Designing a small binder for an organic solvent tolerance-like protein

Our target is an organic solvent tolerance-like N-terminal domain-containing protein from Alphaproteobacteria, possibly just one domain of it. The site is a patch of beta strands and neighbouring loops, where hydrophobic side chains lie among charged ones.

The target sequence: MKSAPLIAALLFTASATPLLAQTSALKGLDTSAPIDVDASRIEILDADNQAVFSGAVVIRQGQMTLNADTVRVLYTRSAGNDLAMKRLDARGNVKMVSPSERATANTGIYDVNAKIITMVGNVALDRGGNRLKGERLVLNLVTGQTSFDGRGGGTAATPGTTPGRVSGRFIVPPRATKTQ

The starting binder, a helical protein of 72 residues: SERERLAEKLLNKMYFAVFYMLMQGASEEDIKELKYYLRKFKKALASGDYDLEELEEIYEKMMRLYQEIKRQ

The predicted pose of the binder on its target:
Amino acid sequence: MKSAPLIAALLFTASATPLLAQTSALKGLDTSAPIDVDASRIEILDADNQAVFSGAVVIRQGQMTLNADTVRVLYTRSAGNDLAMKRLDARGNVKMVSPSERATANTGIYDVNAKIITMVGNVALDRGGNRLKGERLVLNLVTGQTSFDGRGGGTAATPGTTPGRVSGRFIVPPRATKTQ
Amino acid sequence: SERERLAEKLLNKMYFAVFYMLMQGASEEDIKELKYYLRKFKKALASGDYDLEELEEIYEKMMRLYQEIKRQ
Repeated sequence: MKSAPLIAALLFTASATPLLAQTSALKGLDTSAPIDVDASRIEILDADNQAVFSGAVVIRQGQMTLNADTVRVLYTRSAGNDLAMKRLDARGNVKMVSPSERATANTGIYDVNAKIITMVGNVALDRGGNRLKGERLVLNLVTGQTSFDGRGGGTAATPGTTPGRVSGRFIVPPRATKTQ
Repeated sequence: SERERLAEKLLNKMYFAVFYMLMQGASEEDIKELKYYLRKFKKALASGDYDLEELEEIYEKMMRLYQEIKRQ
């Protein structure tokens, strides 16, 4: 007689971060390429080295297009008077577009020095016919790696997702297209 | 008002001009000179006792300077 002690509640607190199989079309984006900005309104905050763009903001760099309601640009001036953009903070109806992918979110951050794009809140990614929904997307522009998870966002639940999780719909690829 | 709308439109164009020249690597001296007109415009606007001709004159002087710098 005697029951064995119970063991091993498996603690499972970490959210899995799924990695997408295809690399982003934005891999190797030249972050030193010219940035074009179109907006209805701008204000320059001299004391903070910031410019705030608002009113249907469109930003283009290489093959990347970024849309938002508001974009805050943080920059520095180097000794040669070159403007070095450090960070773009996008808010409201954020959309990122490249040749084969489109992502939407509530907010986004382009860290130019780190070459990382982070999108947060009600995130939807459409890449190569695959559609994912979640709360946080991180794109590494050097490697083309994209991670997508349910962290962030700040809302209790996003329609079409489970809190703390990622959901998606994937196409079944046709037989491989002819390669060159 | 209509006057306020036009003033905002001019101010917006002045901000765009400064930012464009920052992006083009204009010298600190050139940026300061553009910002002088921008500051003068904002000061006149904030007084609330401006007329539109005064604002337009400041704007025109700045835009002439902007075009000169741009040609360099």

Every structure and every effect on binding here is computed, and none has been measured.

The binder's first helix makes most of the starting contacts. Its Asn12 hydrogen bonds to the target's backbone, while its Tyr15, Phe16, Val18, Phe19 and Leu22 cover a surface that includes the target's Ile42, Ile44, Phe53 and Tyr75. Each mutant is made from, and compared with, the best design so far, which we call the reference.

We begin with methionine in place of Leu22, a first-helix residue that rests against the target's Tyr75 and Arg77. If the binder is changed this way, it is predicted to bind less strongly. No reliable model of the complex emerges, so we can only guess that the more flexible side chain is harder to hold in place. The starting design remains the reference.

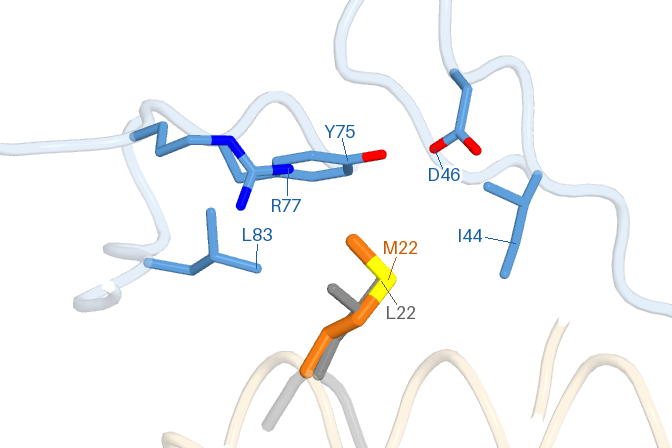
Methionine (orange) in place of the binder's Leu22 (gray), with target residues in blue, including Tyr75, Arg77 and Leu83. Dashes in these pictures mark polar contacts in a single prediction; the text follows the consensus of the predictions, so the two can differ.

Next come tryptophan in place of Leu22, leucine in place of Gly25 and aspartate in place of Ala26. The latter two sit in the loop after the first helix, where Gly25 grazes the target's Asn81 and the Ala26 backbone hydrogen bonds to its Arg77. The binder is modified at all three, and its predicted affinity falls sharply. Its placement is uncertain, and although crowding is plausible, no single mutation can be blamed.

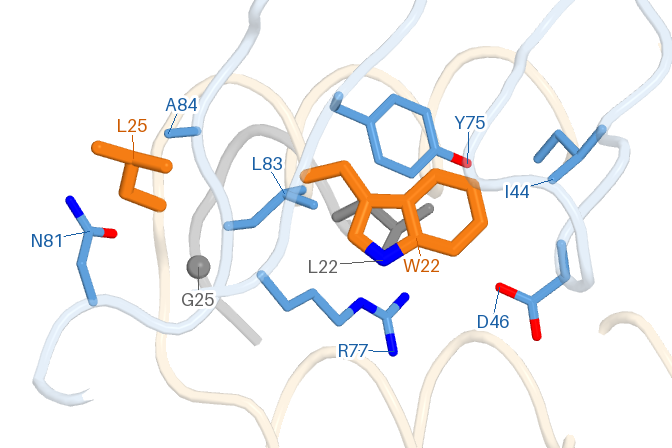
Tryptophan and leucine in place of Leu22 and Gly25, near the target's Tyr75, Arg77 and Asn81.

Now consider tryptophan in place of Asn12, whose partners are the backbone of the target's Ser40 and Ile42. Compared with the reference, this is predicted to reduce affinity greatly. There is no dependable complex to inspect, but a small amide can both donate and accept hydrogen bonds along a strand, which a bulky indole probably cannot reproduce.

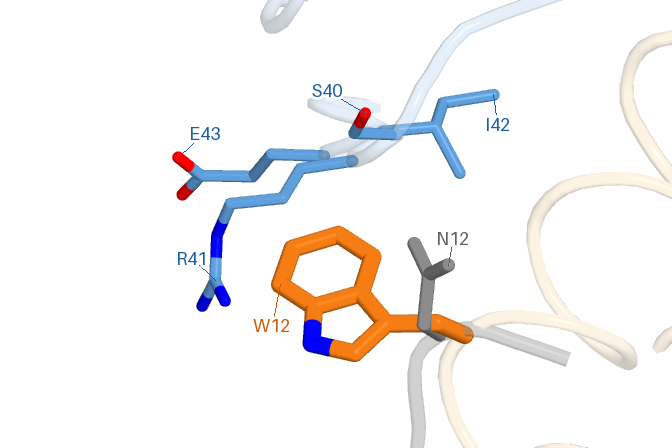
Tryptophan in place of Asn12, beside target residues Ser40 to Glu43.

The next mutant has methionine in place of Leu22, arginine in place of Met23 and aspartate in place of Ser47. Leu22 lies against the target's Tyr75 and Arg77, Met23 only brushes its Leu83, and Ser47, in the second helix, makes no lasting contact. The prediction classes this mutant as affinity-enhancing, and it becomes the reference.

Met22 keeps the old partners, adds the target's Leu83 and makes a backbone hydrogen bond to its Arg77. Arg23 lies along the target's Leu83, hydrogen bonds to the backbone of its Ile35 and forms a salt bridge with its Asp36. Since Met22 alone did worse, arginine's long reach is an attractive explanation, but its effect is not isolated.

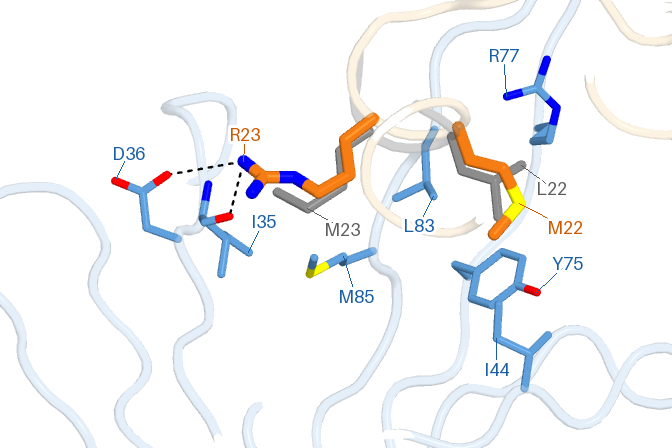
Methionine and arginine in place of Leu22 and Met23, with the target's Ile35, Asp36, Tyr75, Arg77 and Leu83.

We turn to leucine in place of Tyr15, methionine in place of Phe19 and tryptophan in place of Met22. On the target, Tyr15 covers Ile42 to Ile44, Phe19 meets Ile42, Ala51, Phe53, Tyr75 and Met85, and Met22 touches Tyr75, Arg77 and Leu83. With these mutations in place, modelled binding falls steeply. The binder finds no convincing position, perhaps because so much of its hydrophobic face is reshaped at once.

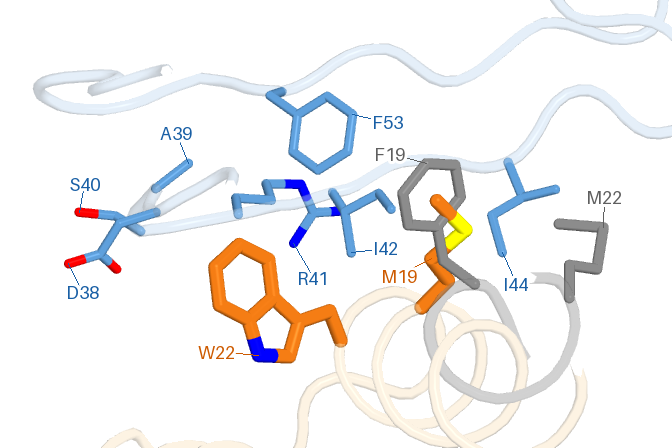
Methionine and tryptophan in place of Phe19 and Met22, with target residues including Ile42, Ile44 and Phe53.

Here we examine methionine in place of Arg23, asparagine in place of Gln24 and glutamate in place of Met63 in the third helix. Only Arg23 steadily touches the target, at Ile35, Asp36 and Leu83. Predicted binding is greatly diminished. Met23 rests on the target's Tyr75 and Leu83 without arginine's polar bonds, and the binder loses both Met22's packing and Ala26's hydrogen bond with the target's Arg77. Those losses may explain the result, though a new charge at position 63 could also disturb the binder's fold.

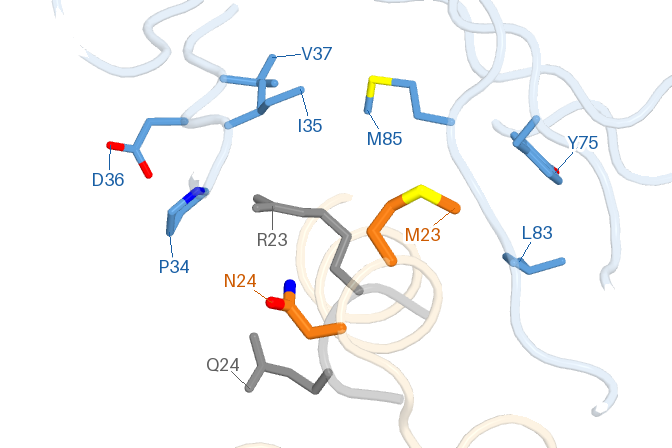
Methionine and asparagine in place of Arg23 and Gln24, near the target's Ile35, Asp36, Tyr75 and Leu83.

Now take aspartate in place of Glu8, asparagine in place of Phe16 and tyrosine in place of Phe19, all in the first helix. Glu8 skims the target's Arg41, Phe16 leans on its Arg41 and Ile42, and Phe19 sits in the patch around its Phe53. If the binder carries all three, it is expected to bind far less strongly. Asp8 gains a salt bridge to Arg41 and Asn16 still touches Ile42, but Tyr19 retains only Ile42 and Phe53, and Met22 no longer packs against Arg77. The lost packing probably outweighs the new charge pair.

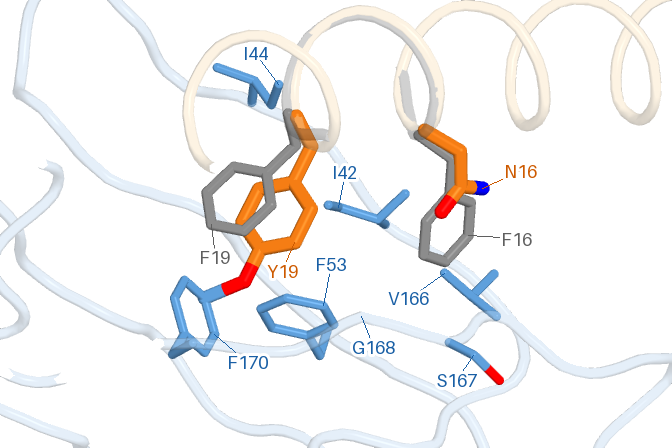
Tyrosine and asparagine in place of Phe19 and Phe16, with the old binder overlaid on the new pose, near the target's Ile42, Ile44 and Phe53.

What about phenylalanine in place of Tyr15, which lies across the target's Ile42, Glu43 and Ile44? The binder is modified by just one hydroxyl group, and its computed affinity drops a long way. The ring touches the same residues as before, so the contacts do not explain this.

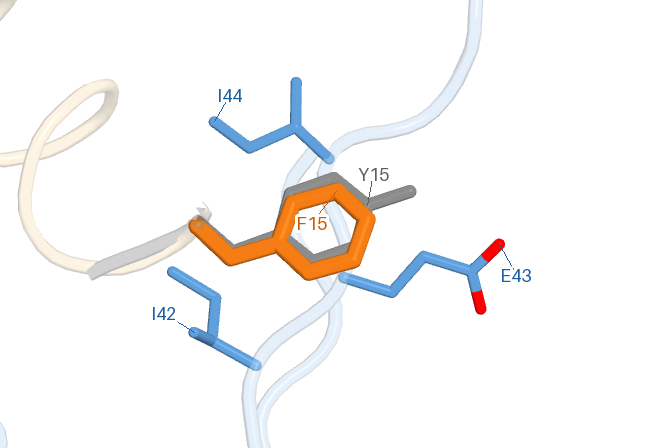
Phenylalanine in place of Tyr15, against the target's Ile42, Glu43 and Ile44.

Proline in place of Ser27 changes a loop residue in glancing contact with the target's Arg77 and Asn81. Compared with the reference, it is predicted to roughly preserve affinity. Proline touches the same pair just as lightly, suggesting a peripheral position, and the reference keeps serine.

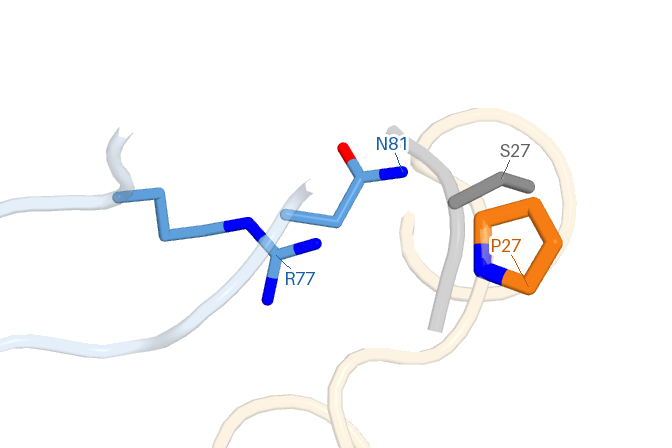
Proline in place of Ser27, near the target's Arg77 and Asn81.

Next is lysine in place of Phe16, whose ring rests on the target's Arg41 and Ile42. By prediction this mutant is affinity-enhancing, and it becomes the reference. Lys16 still packs against Ile42, while the gains appear elsewhere: the binder's Arg23 forms a salt bridge with the target's Asp82, and its Gly25 hydrogen bonds, backbone to backbone, with the target's Gly80. Lysine may let the helix settle more snugly against that target loop.

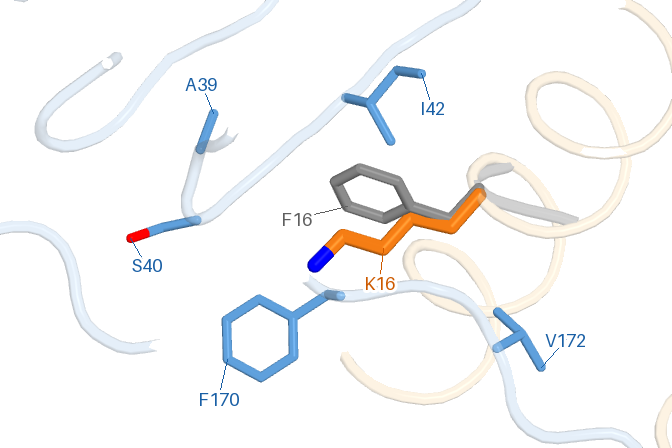
Lysine in place of Phe16, with the old binder overlaid on the new pose, near the target's Ala39, Ser40 and Ile42.

We move to isoleucine in place of Tyr15, serine in place of Lys16 and lysine in place of Gln67. Tyr15 spans the target's Ile42 to Ile44, Lys16 meets its Ile42, and Gln67, in the third helix, has no stable partner there. With this trio in place, predicted binding falls heavily. The complex is poorly defined, and shortening two adjacent interface side chains is a likely cause.

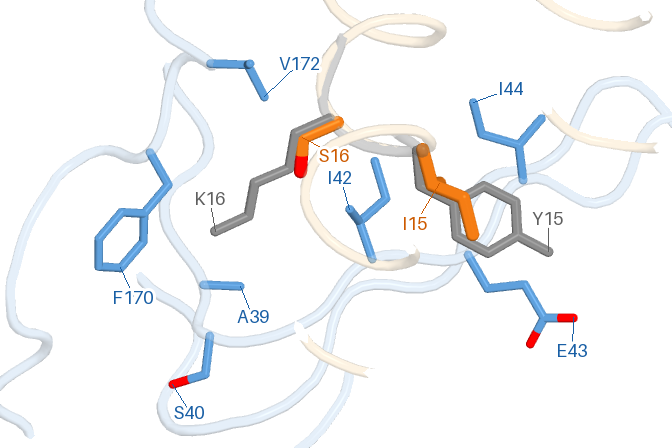
Isoleucine and serine in place of Tyr15 and Lys16, overlaid on the reference pose, with target residues including Ile42, Glu43 and Ile44.

Here we look at serine in place of Asn12, methionine in place of Arg23 and phenylalanine in place of Tyr66. Asn12 bonds to the target's backbone at Ser40 and Ile42, Arg23 now engages its Ile35, Asp82, Leu83 and Met85, and Tyr66, in the third helix, makes no persistent contact. Computed binding is severely diminished. No trustworthy arrangement results, plausibly because two polar anchors are altered together.

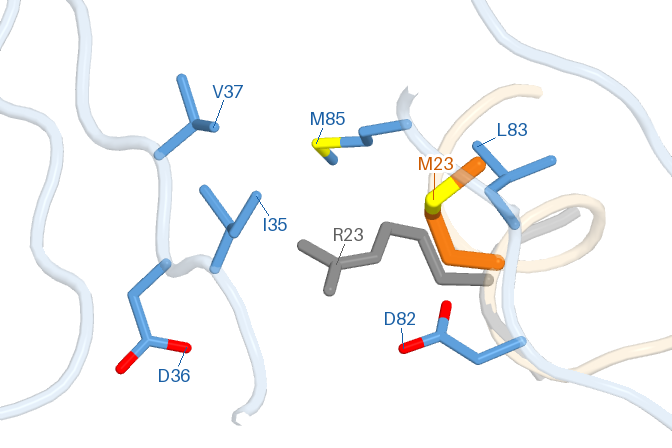
Methionine in place of Arg23, overlaid on the reference pose, near the target's Ile35, Asp82, Leu83 and Met85.

A related mutant has phenylalanine in place of Lys16, which touches the target's Ile42, again with methionine in place of Arg23 and phenylalanine in place of Tyr66. If the binder is changed like this, it is predicted to bind much less strongly. Again the complex is uncertain, so keeping Asn12 is not enough. Every mutant so far that gives up Arg23 fares badly, though always alongside other mutations.

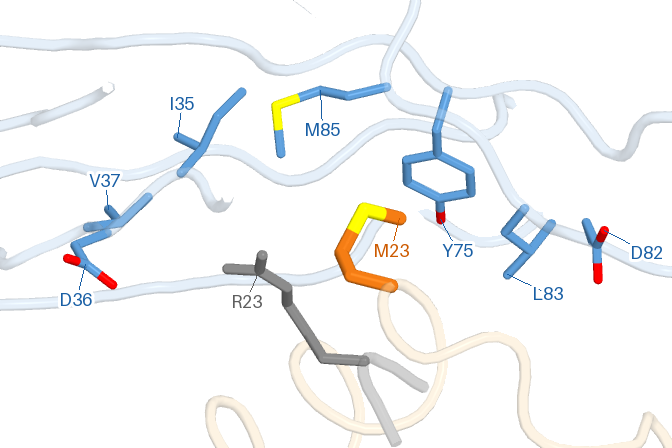
Methionine in place of Arg23, with the target's Ile35, Tyr75, Asp82 and Leu83.

Now comes methionine in place of Lys16, against the target's Ile42. Through this mutation alone, modelled affinity falls sharply. Met16 keeps that contact and the binder's Glu8 gains a salt bridge to the target's Arg41. However, the binder's Phe19, Arg23 and Gly25 lose their respective links to the target's Leu83, Asp82 and Gly80. The two side chains are similar in length, so lysine's charged tip may influence how the binder sits.

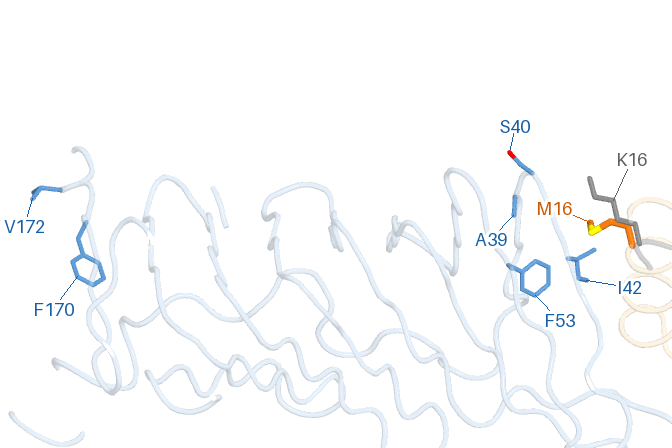
Methionine in place of Lys16, near the target's Ala39, Ser40, Ile42 and Phe53.

Leucine in place of Lys35 changes a second-helix residue that both touches the target's Asp46 and forms a salt bridge with it. Relative to the reference, this is predicted to leave affinity about the same. Leucine keeps the contact without the charge pair, which may be worth little if water competes for it. The reference keeps lysine.

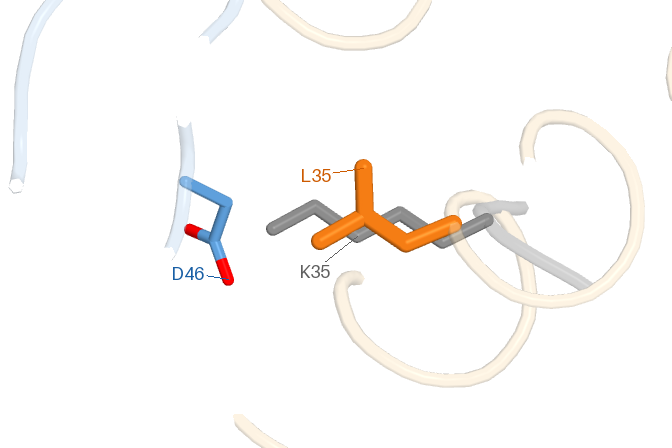
Leucine in place of Lys35, beside the target's Asp46.

Then we have aspartate in place of Met22, which nestles among the target's Tyr75, Arg77 and Leu83. The prediction classes this mutant as strongly affinity-reducing. It yields no reliable complex, but a short, charged side chain is probably costly to bury here, even beside an arginine.

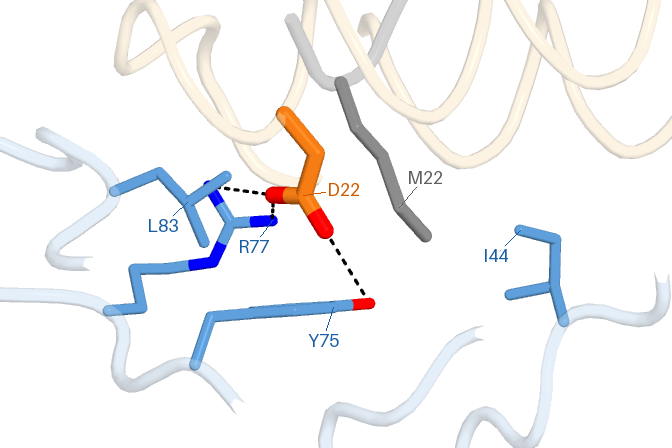
Aspartate in place of Met22, with the target's Ile44, Tyr75, Arg77 and Leu83.

The best design overall therefore has lysine in place of Phe16, methionine in place of Leu22, arginine in place of Met23 and aspartate in place of Ser47. It is predicted to bind far better than the start, and its interface is modelled with confidence.

Its sequence: SERERLAEKLLNKMYKAVFYMMRQGASEEDIKELKYYLRKFKKALADGDYDLEELEEIYEKMMRLYQEIKRQ

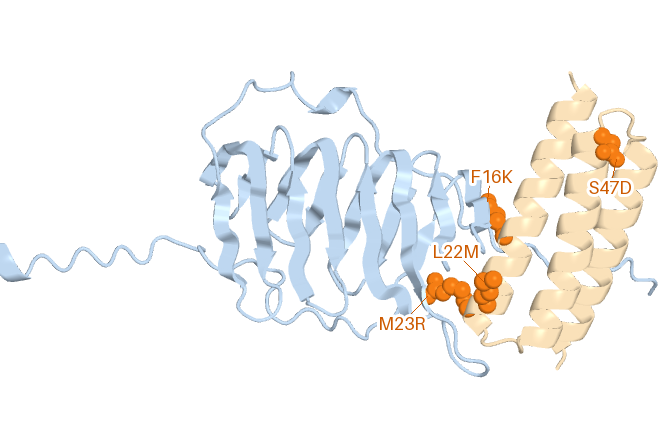
The whole final complex, with the target pale blue, the binder pale orange and the side chains that differ from the start as orange spheres.

So what does this target want? Along its strands, the predictions favor a binder helix with a small amide at position 12 to pair with the backbone, and tyrosine at 15, valine at 18 and phenylalanine at 19 to cover the target's Ile42, Ile44 and Phe53. At 16 they prefer lysine to phenylalanine or methionine. Toward the target's loops they favor methionine at 22 together with arginine at 23, which combines packing, a hydrogen bond and a salt bridge. Just beyond, the binder's Gly25, Ala26 and Glu28 make polar contacts with the target's Gly80 and Arg77.

Binder positions 27 and 35 each tolerate the one substitution tried. The predictions argue against bulk at 12, losing the hydroxyl at 15 and a negative charge at 22, and, less directly, against replacing Phe19 or Arg23 or putting tryptophan at 22.